# A helical minibinder against a Virgibacillus DUF4367 protein

A tryptophan, the largest of the side chains, sits on a strand at this site, with an aspartate immediately after it. The target is a DUF4367 domain-containing protein from Virgibacillus, and the partner is a 93-residue minibinder. All structures here, and all stated effects on binding, come from computational prediction rather than experiment.

Target: MQKLLLSVTVLLFLFSCSNEKSNDHTKNESVVSEGVDENASETLSFEEKIQKVIKANSYNPEDIVDYDLKQDYIYVFLYNPTNGLSPAILKNEKDKLVWIKSWDAIQTSSLSAGDAPIVTIVQPEDADVKDVKIFGKSARMTKFTIEITEDFSKEVKYWVYYSKQPDEVLDNITENIEYMK

Starting binder: QVLFSEAAAKADGGGQLYHLVQIAEDATGGAPEVRRLKREVREAARRPPEARRRAREVLFEKFEALLRSMPDPKLARKLLELLRRIVRRVRAR

Predicted starting complex, target first:
Amino acid sequence: MQKLLLSVTVLLFLFSCSNEKSNDHTKNESVVSEGVDENASETLSFEEKIQKVIKANSYNPEDIVDYDLKQDYIYVFLYNPTNGLSPAILKNEKDKLVWIKSWDAIQTSSLSAGDAPIVTIVQPEDADVKDVKIFGKSARMTKFTIEITEDFSKEVKYWVYYSKQPDEVLDNITENIEYMK
Amino acid sequence: QVLFSEAAAKADGGGQLYHLVQIAEDATGGAPEVRRLKREVREAARRPPEARRRAREVLFEKFEALLRSMPDPKLARKLLELLRRIVRRVRAR
């Protein structure tokens, strides 16, 4: 999948594909990360901008396990033992990354923000699940292991799906999740 | 906006609690009492906000009691530490 390859490439190398969309002029100034807006964003890489915003919002950038770019939005997936999986949405506004919201995902959950595509995250209860299809399409999987104590580690797997319409998610998403073993 | 009740659990600590119970479930090989608690946490997350608050306090106590009976004392102490962080954050709001 071209989109998945681009997402994986960006994750591995964190290179910016800075796509300066004209989606600009939000007169909303609930900008809360005052230090972030000032920190010479014109000299930072795209990955460094993400990390700075993440840090400014009380997350550890080392907790990033993946991210995706959709339009002007960046979906950052964070994990740590206290919060579990925490998706966050950032928006790129005129070369500044703005924090929108974050969420602690459990089992099946969806996150929306403004006109951003709704992201649905699936964490199956059954560890034998090898693939998840949503509306007949394979969702993208991420898998990693986290050390909880020196003697105990946990494998984490989750699947991600993006909807274009809120009604699609509300009305029938759970009826259209297929777990493949 | 959050479209599923499970996704709404973060505002009151339900998502973090669910996650910690999942860790306990894995560590106990799916012990029945842990699985029951996990279902209770999940169901509580789907309730209206006022009912969620009441259920959440009961669920914190139930999980704390469960952690005292876990066979792995290092893991039990770690999970209790994380649970107490969640409880403090939720009660400060």
């Amino acid at each position: 999948m071209q989109k998945l390859l681009l997402s994986v490439t960006v994750l591995l190398f964190l290179f910016s594909c800075s796509n300066e969309k004209s989606n600009d002029h939000t007169k909303n100034e609930s900008v809360v990360s005052e230090g972030v807006d000032e920190n010479a964003s014109e000299t930072l890489s795209f990955e460094e901008k993400i990390q700075k915003v993440i840090k400014a919002n009380s997350y550890n950038p080392e907790d990033i396990v993946d991210y995706d770019l959709k339009q002007d939005y960046i979906y950052v997936f964070l994990y740590n033992p206290t919060n579990g999986l925490s998706p966050a949405i950032l928006k790129n506004e005129k070369d500044k990354l703005v924090w929108i919201k974050s969420w602690d995902a459990i089992q099946t959950s969806s996150l929306s923000a403004g006109d951003a595509p709704i992201v649905t995250i699936v964490q199956p209860e059954d560890a034998d699940v090898k693939d998840v299809k949503i509306f007949g399409k394979s969702a993208r999987m991420t898998k990693f292991t986290i050390e909880i104590t020196e003697d105990f580690s946990k494998e984490v797997k989750y699947w991600v799906y993006y909807s274009k319409q809120p009604d699609e998610v509300l009305d029938n998403i759970t009826e259209n999740i297929e777990y493949m073993k | 906006q959050v479209l599923f009740s499970e996704a709404a659990a973060k505002a009151d600590g339900g998502g973090q609690l669910y996650h910690l119970v999942q860790i306990a479930e894995d560590a106990t090989g799916g012990a029945p009492e842990v699985r029951r608690l996990k279902r209770e946490v999940r169901e509580a997350a789907r309730r209206p906000p006022e009912a969620r608050r009441r259920a959440r306090e009961v669920l914190f106590e139930k999980f704390e009691a469960l952690l005292r009976s876990m066979p792995d004392p290092k893991l039990a102490r770690k999970l209790l530490e994380l649970l107490r962080r969640i409880v403090r954050r939720v009660r400060a709001r």

The tryptophan is Trp103. At the start, the binder's N-terminal segment lies against it, while helices 2 and 5 reach the target's Tyr79 to Gly84 and Ile148 to Lys154. Each trial mutates the template, the best binder so far, and is judged against it.

## Helix 2 and its surroundings

Trial 1 changes leucine 3 to glutamine, glutamate 6 to aspartate, tyrosine 18 to lysine and histidine 19 to tyrosine. On the target, the leucine rests against Ser110, Ile118, Val169 and Leu170, the glutamate grazes Trp103, the tyrosine meets Ile106, and the histidine hydrogen-bonds to Tyr79 and the Pro81 backbone. The set is predicted to be severely damaging. No reliable bound arrangement emerges. Lost hydrophobic contact or crowding at position 19 could be responsible, but the mutations cannot be separated.

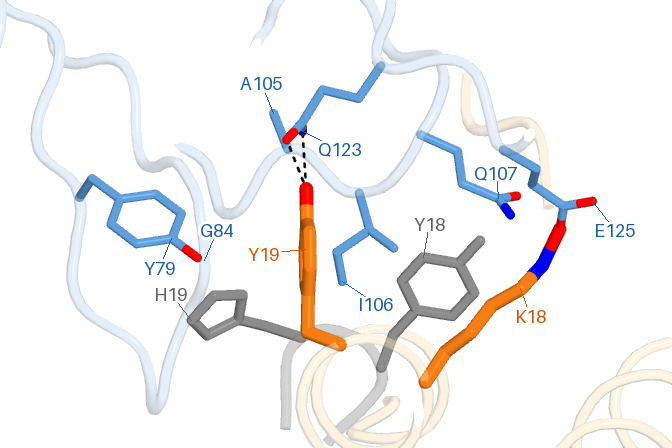
Histidine 19 to tyrosine and tyrosine 18 to lysine near the target's Tyr79, Ile106 and Glu125, with old side chains gray, new ones orange and target residues blue. Throughout, dashed lines are the polar contacts of just the one model drawn; the discussion ignores those that don't recur across predictions.

Trial 2 changes glutamine 22, in marginal contact with the target's Lys154, to methionine. This is predicted to be advantageous and enters the template. The methionine only brushes the target's Gln107 and Lys154, but the binder shifts and its Gln16 settles against the target's Ala105. The benefit may lie in that repositioning.

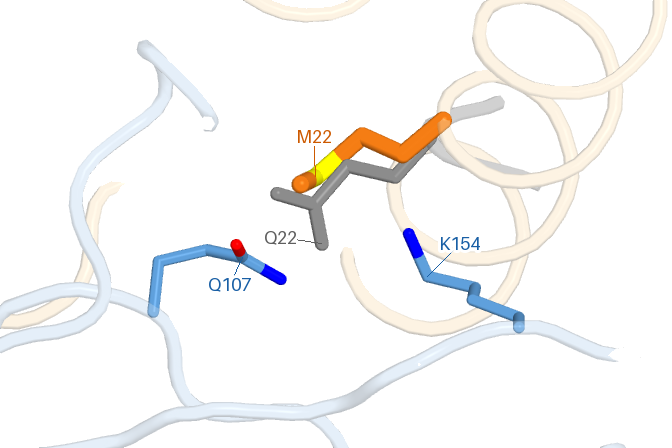
Glutamine 22 to methionine, with the target's Gln107 and Lys154.

In trial 3, glycine 15, which skims the target's Ala105 and Gln107, becomes proline. The prediction is advantageous, so the proline is kept. It lightly touches the target's Asp104 and Ala105, while the binder's Leu75 loses its packing on the target's Phe152. Contacts explain little here; proline's restricted backbone may steady the start of helix 2.

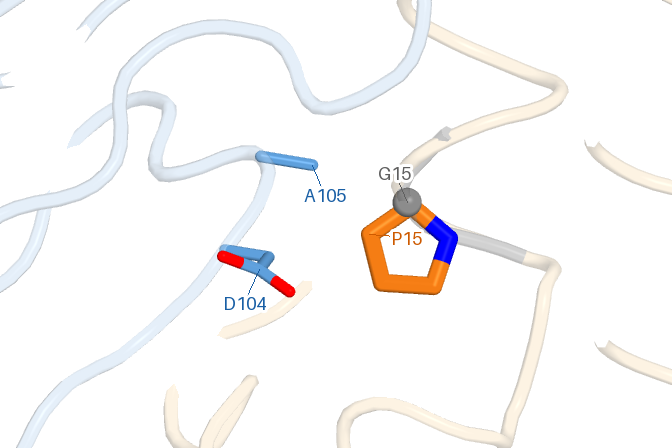
Glycine 15 to proline, beside the target's Asp104 and Ala105.

## Helices 3 and 5

Trial 4 changes arginine 39, a helix 3 residue with no lasting target contact, to glutamate. The charge reversal is predicted to be tolerated, with essentially no change, and is not adopted. The glutamate finds no partner either, which probably explains the indifference, although the binder's His19 loses touch with the target's Pro81.

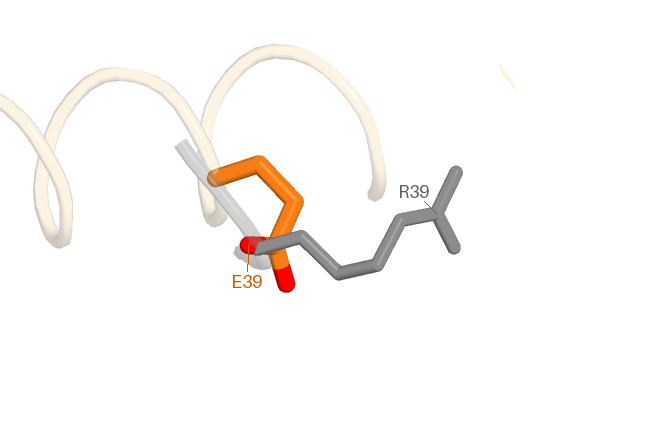
Arginine 39 to glutamate, with no target residue near enough to draw.

Trial 5 repeats arginine 39 to glutamate and adds arginine 85 to glutamate, replacing a helix 5 side chain that just reaches the target's Thr82. Together they are predicted to be advantageous, and both are carried forward. The new Glu85 packs against that threonine. Since position 39 alone makes no difference, position 85 is the likelier source, perhaps because a shorter, acidic side chain eases repulsion along an arginine-rich helix.

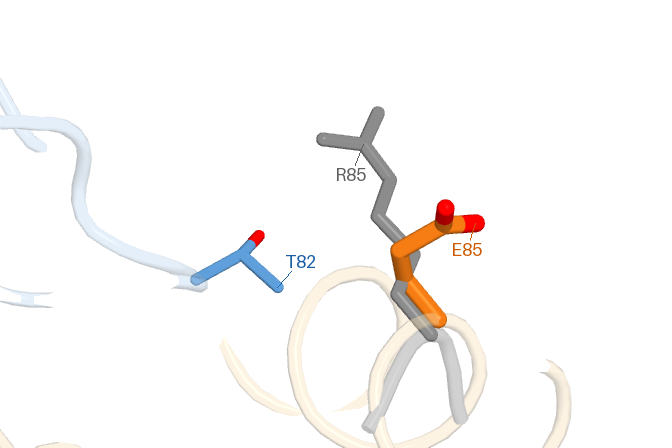
Arginine 85 to glutamate, next to the target's Thr82.

Trial 6 combines proline 15 to leucine, lysine 74 to methionine, leucine 75 to methionine and isoleucine 86 to alanine. The lysine forms salt bridges with the target's Glu150 and Asp151. The others make light contact, the proline with the target's Asp104 and Ala105, the leucine with Ile148, Thr149 and Phe152, and the isoleucine with Thr82. Heavy damage is predicted. In a shifted pose, Leu15 packs on the target's Asp104 and Ile106, and both methionines pack against its Ile148 to Phe152 stretch. The added packing plausibly fails to repay the lost salt bridges and proline.

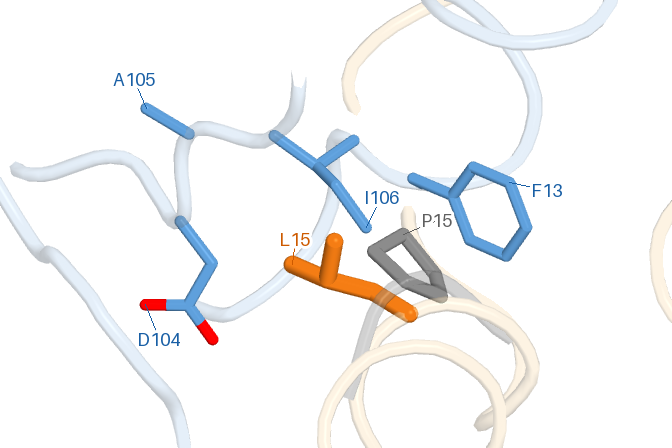
Proline 15 to leucine near the target's Asp104, Ala105 and Ile106, with the old binder overlaid on the new pose.

## The Trp103 strand and the Thr82 loop

Trial 7 changes glutamate 6 to phenylalanine. The glutamate now pairs with the target's Lys101 and lies against Trp103. This mutation is predicted to be damaging. The binder moves, and the new ring holds no steady contact. A neighboring tryptophan apparently does not ensure aromatic stacking, and the charge pair is forfeited.

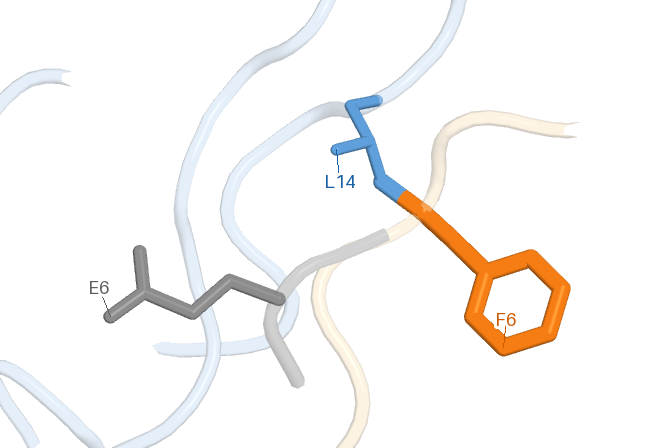
Glutamate 6 to phenylalanine near the target's Leu14, with the old binder superimposed on the new pose.

Trial 8 brings glutamine 1 to leucine, serine 5 to phenylalanine, glutamate 6 to aspartate and isoleucine 86 to histidine. The glutamate has the contacts just described, while the glutamine, serine and isoleucine graze the target's Thr174, Trp103 and Thr82, respectively. The combination is predicted to be strongly damaging. Leu1 finds the target's Ser110 and Leu170, and Phe5 finds Ile106, but Asp6 has no steady partner. Aspartate may be too short to stand in for glutamate, though any of the mutations could contribute.

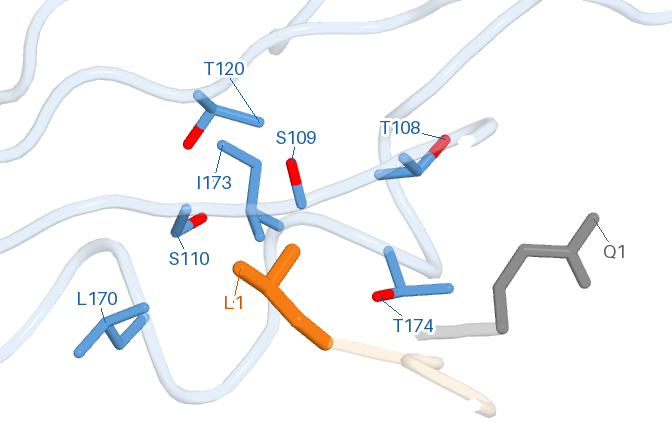
Glutamine 1 to leucine near the target's Ser110, Leu170 and Thr174, with the old binder overlaid on the new pose.

Trial 9 changes alanine 27, which rests on the target's Phe152, to serine, and returns glutamate 85, which rests on Thr82, to arginine. The pair is predicted to be damaging. Both contacts survive, and the arginine even adds a hydrogen bond to the target's Thr82, so local contacts do not explain the result. It fits a preference for glutamate at 85, but a polar serine against an aromatic ring may also cost something.

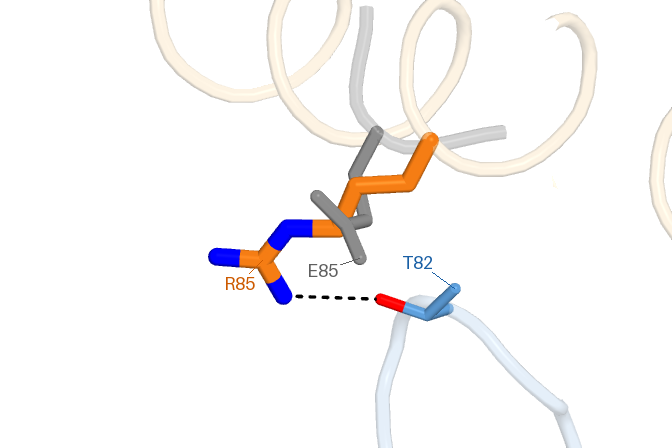
Glutamate 85 to arginine, beside the target's Thr82.

Trial 10 takes proline 15, at the fringe of the target's Asp104 and Ala105, back to glycine. The predicted effect is damaging. Glycine only skims Ala105, the pose shifts, and the binder's Glu6 lets go of the target's Lys101 and Trp103. This supports the idea that rigidity here positions the preceding helix.

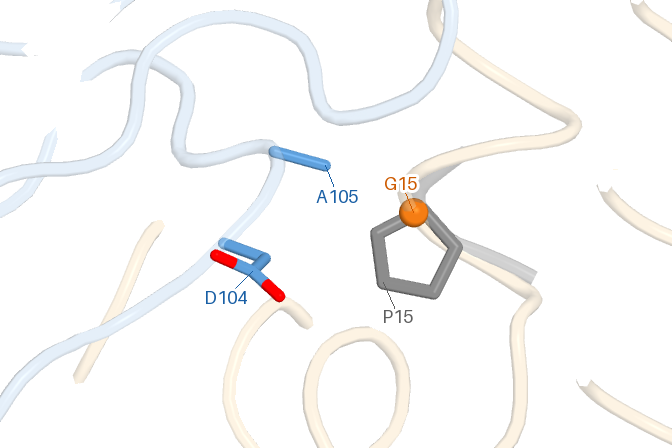
Proline 15 to glycine, with the target's Asp104 and Ala105.

In trial 11, arginine 89, a hydrogen-bond partner of the target's Asn83, becomes tyrosine. The mutation is predicted to be very damaging. Tyrosine makes no persistent contact, and the binder repositions. Arginine's long, flexible side chain probably reaches the asparagine in a way the stiff ring cannot.

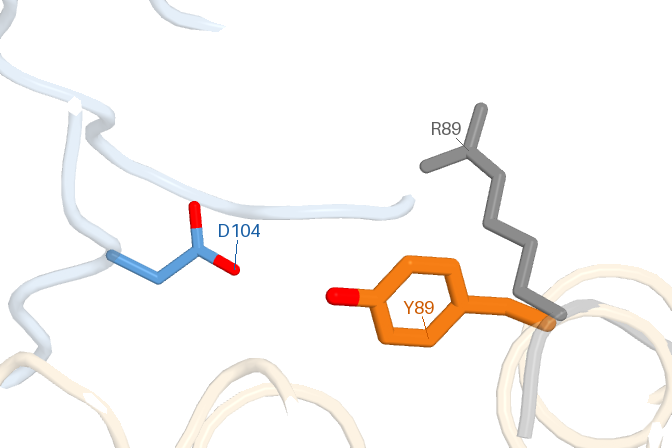
Arginine 89 to tyrosine near the target's Asp104, with the old binder laid over the new pose.

Trial 12 changes serine 5, barely in reach of the target's Trp103, to leucine. Here the prediction is severely damaging. The leucine packs on the target's Thr174, while the binder's Glu6 loses its packing on Trp103. A bulky hydrophobic residue may draw this segment toward a less useful surface.

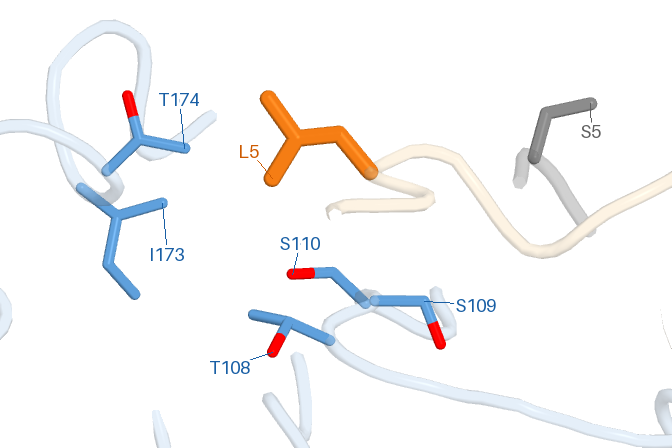
Serine 5 to leucine near the target's Ile173 and Thr174, with the old binder superimposed on the new pose.

## Helix 2 and the N-terminal segment

Trial 13 changes tyrosine 18 to phenylalanine. The tyrosine lies against the target's Gln107 and Glu125 and hydrogen-bonds to the latter. Removing its hydroxyl is predicted to be damaging. The ring stays on Gln107 but loses Glu125, which points to the hydrogen bond as the useful feature.

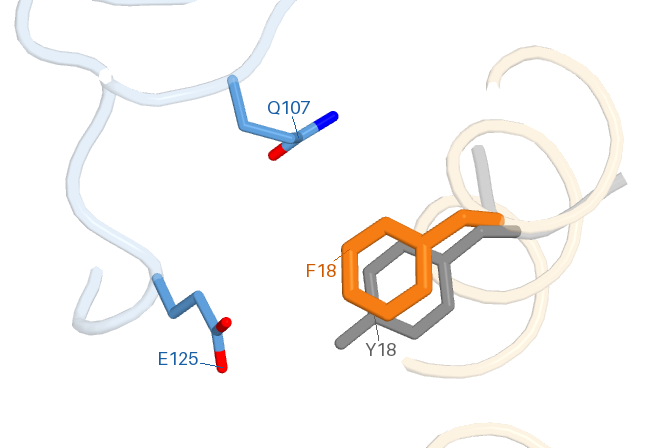
Tyrosine 18 to phenylalanine, with the target's Gln107 and Glu125.

Trial 14 makes proline 15 to glycine, glutamine 16 to alanine, aspartate 26 to glutamate and lysine 74 to arginine. On the target, the proline and glutamine adjoin Ala105, the aspartate touches Phe152 and pairs with Lys154, and the lysine bridges Glu150 and Asp151. These mutations are predicted to be damaging overall. Glu26 preserves the aspartate's contacts, but Ala16 touches only lightly and Arg74 pairs with the target's Glu150 alone. Glycine 15, already unfavorable by itself, could account for the result.

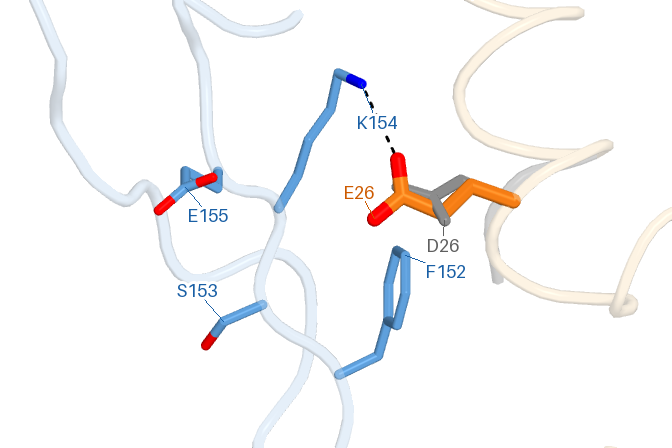
Aspartate 26 to glutamate, near the target's Phe152 and Lys154.

Trial 15 changes phenylalanine 4, in faint contact with the target's Trp103, to glycine. It is predicted to be damaging. The contact disappears and the pose shifts. So slight a contact is a thin explanation, and glycine may also loosen the N-terminal loop.

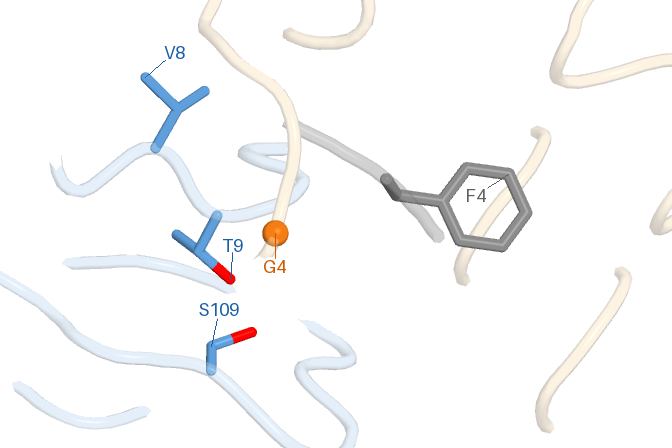
Phenylalanine 4 to glycine near the target's Val8, Thr9 and Ser109, with the old binder overlaid on the new pose.

Trial 16 introduces alanine 9 to threonine, histidine 19 to asparagine, arginine 47 to leucine and leucine 82 to alanine. The alanine sits on the target's Asp104, the histidine hydrogen-bonds to Tyr79 and the Pro81 backbone, the leucine packs on Pro81, and the arginine has no steady contact. The set is predicted to be advantageous and becomes the template. Thr9 adds packing on the target's Trp103 and a hydrogen bond to the Asp104 backbone. Asn19 keeps the histidine's hydrogen bonds, while Leu47 stays clear of the target. Ala82 meets the target's Thr82, and the binder's Leu20 now packs on Pro81. Smaller residues at 19 and 82 may permit a closer fit, but no mutation can be credited individually.

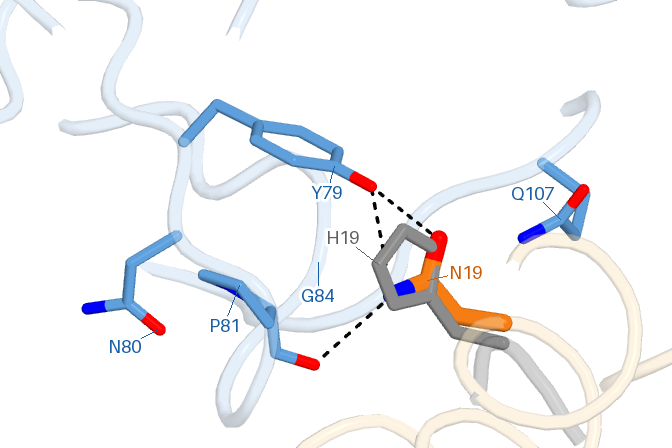
Histidine 19 to asparagine, among the target's Tyr79, Pro81 and Gly84.

Trial 17 changes threonine 9 to valine, lysine 10 to tryptophan, alanine 27 to glycine and lysine 74 to tyrosine. On the target, the threonine engages Trp103 and Asp104, lysine 10 hydrogen-bonds to Ser102, the alanine rests on Phe152, and lysine 74 pairs with Glu150 and Asp151. The outcome is predicted to be highly damaging. Val9 and Trp10 hold no steady contacts, and Gly27 and Tyr74 only graze the target. In the shifted pose, the binder's N-terminus gains backbone hydrogen bonds to the target's Ser110 and Ser112, which seem a poor exchange for the lost polar side chains.

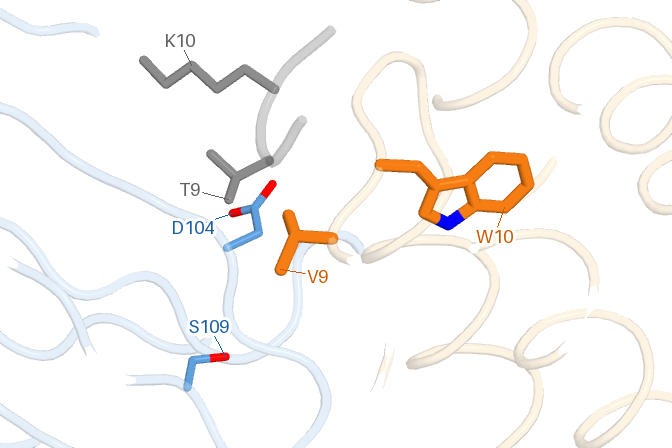
Lysine 10 to tryptophan and threonine 9 to valine near the target's Asp104 and Ser109, with the old binder laid over the new pose.

## The interface as a whole

The best design is the template from trial 16, predicted to be far better than the start and to have a confidently modelled interface. It carries Thr9, Pro15, Asn19, Met22, Glu39, Leu47, Ala82 and Glu85.

Final binder: QVLFSEAATKADGGPQLYNLVMIAEDATGGAPEVRRLKEEVREAARLPPEARRRAREVLFEKFEALLRSMPDPKLARKLLEALREIVRRVRAR

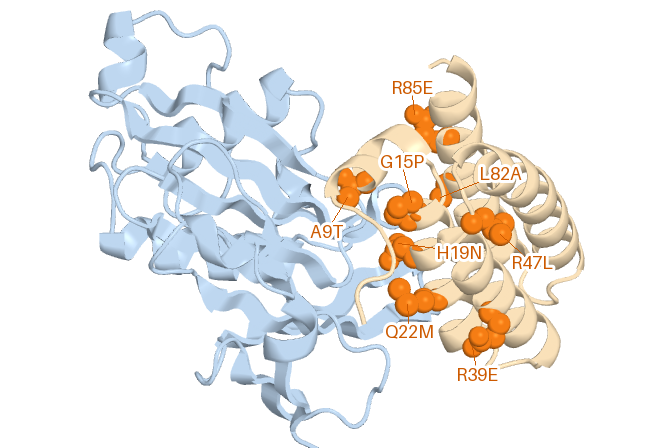
The final complex, with the target pale blue, the binder pale orange and side chains that differ from the start as orange spheres.

The predictions favor well-placed polar side chains around modest hydrophobic packing. Single mutations give the clearest guidance: glutamate at binder position 6 beside the target's Trp103, proline at 15, tyrosine at 18 for the target's Glu125, methionine at 22, and arginine at 89 for its Asn83.

Less directly, they favor threonine at 9 and lysine at 10 along the target's Ser102 to Asp104, a compact hydrogen-bonding residue at 19 for its Tyr79 and Pro81, and glutamate at 85 against its Thr82. The modelled interface also places an acid at 26 opposite the target's Lys154 and lysine at 74 opposite its Glu150 and Asp151. The binder's Leu20, Ile23, Ala27 and Leu75 supply nonpolar cover for the target's Pro81, Ile148 and Phe152.

The predictions disfavor glycine at 4 or 15, bulky hydrophobic residues at 5, and aromatic rings in place of the charged side chains at 6 or 89.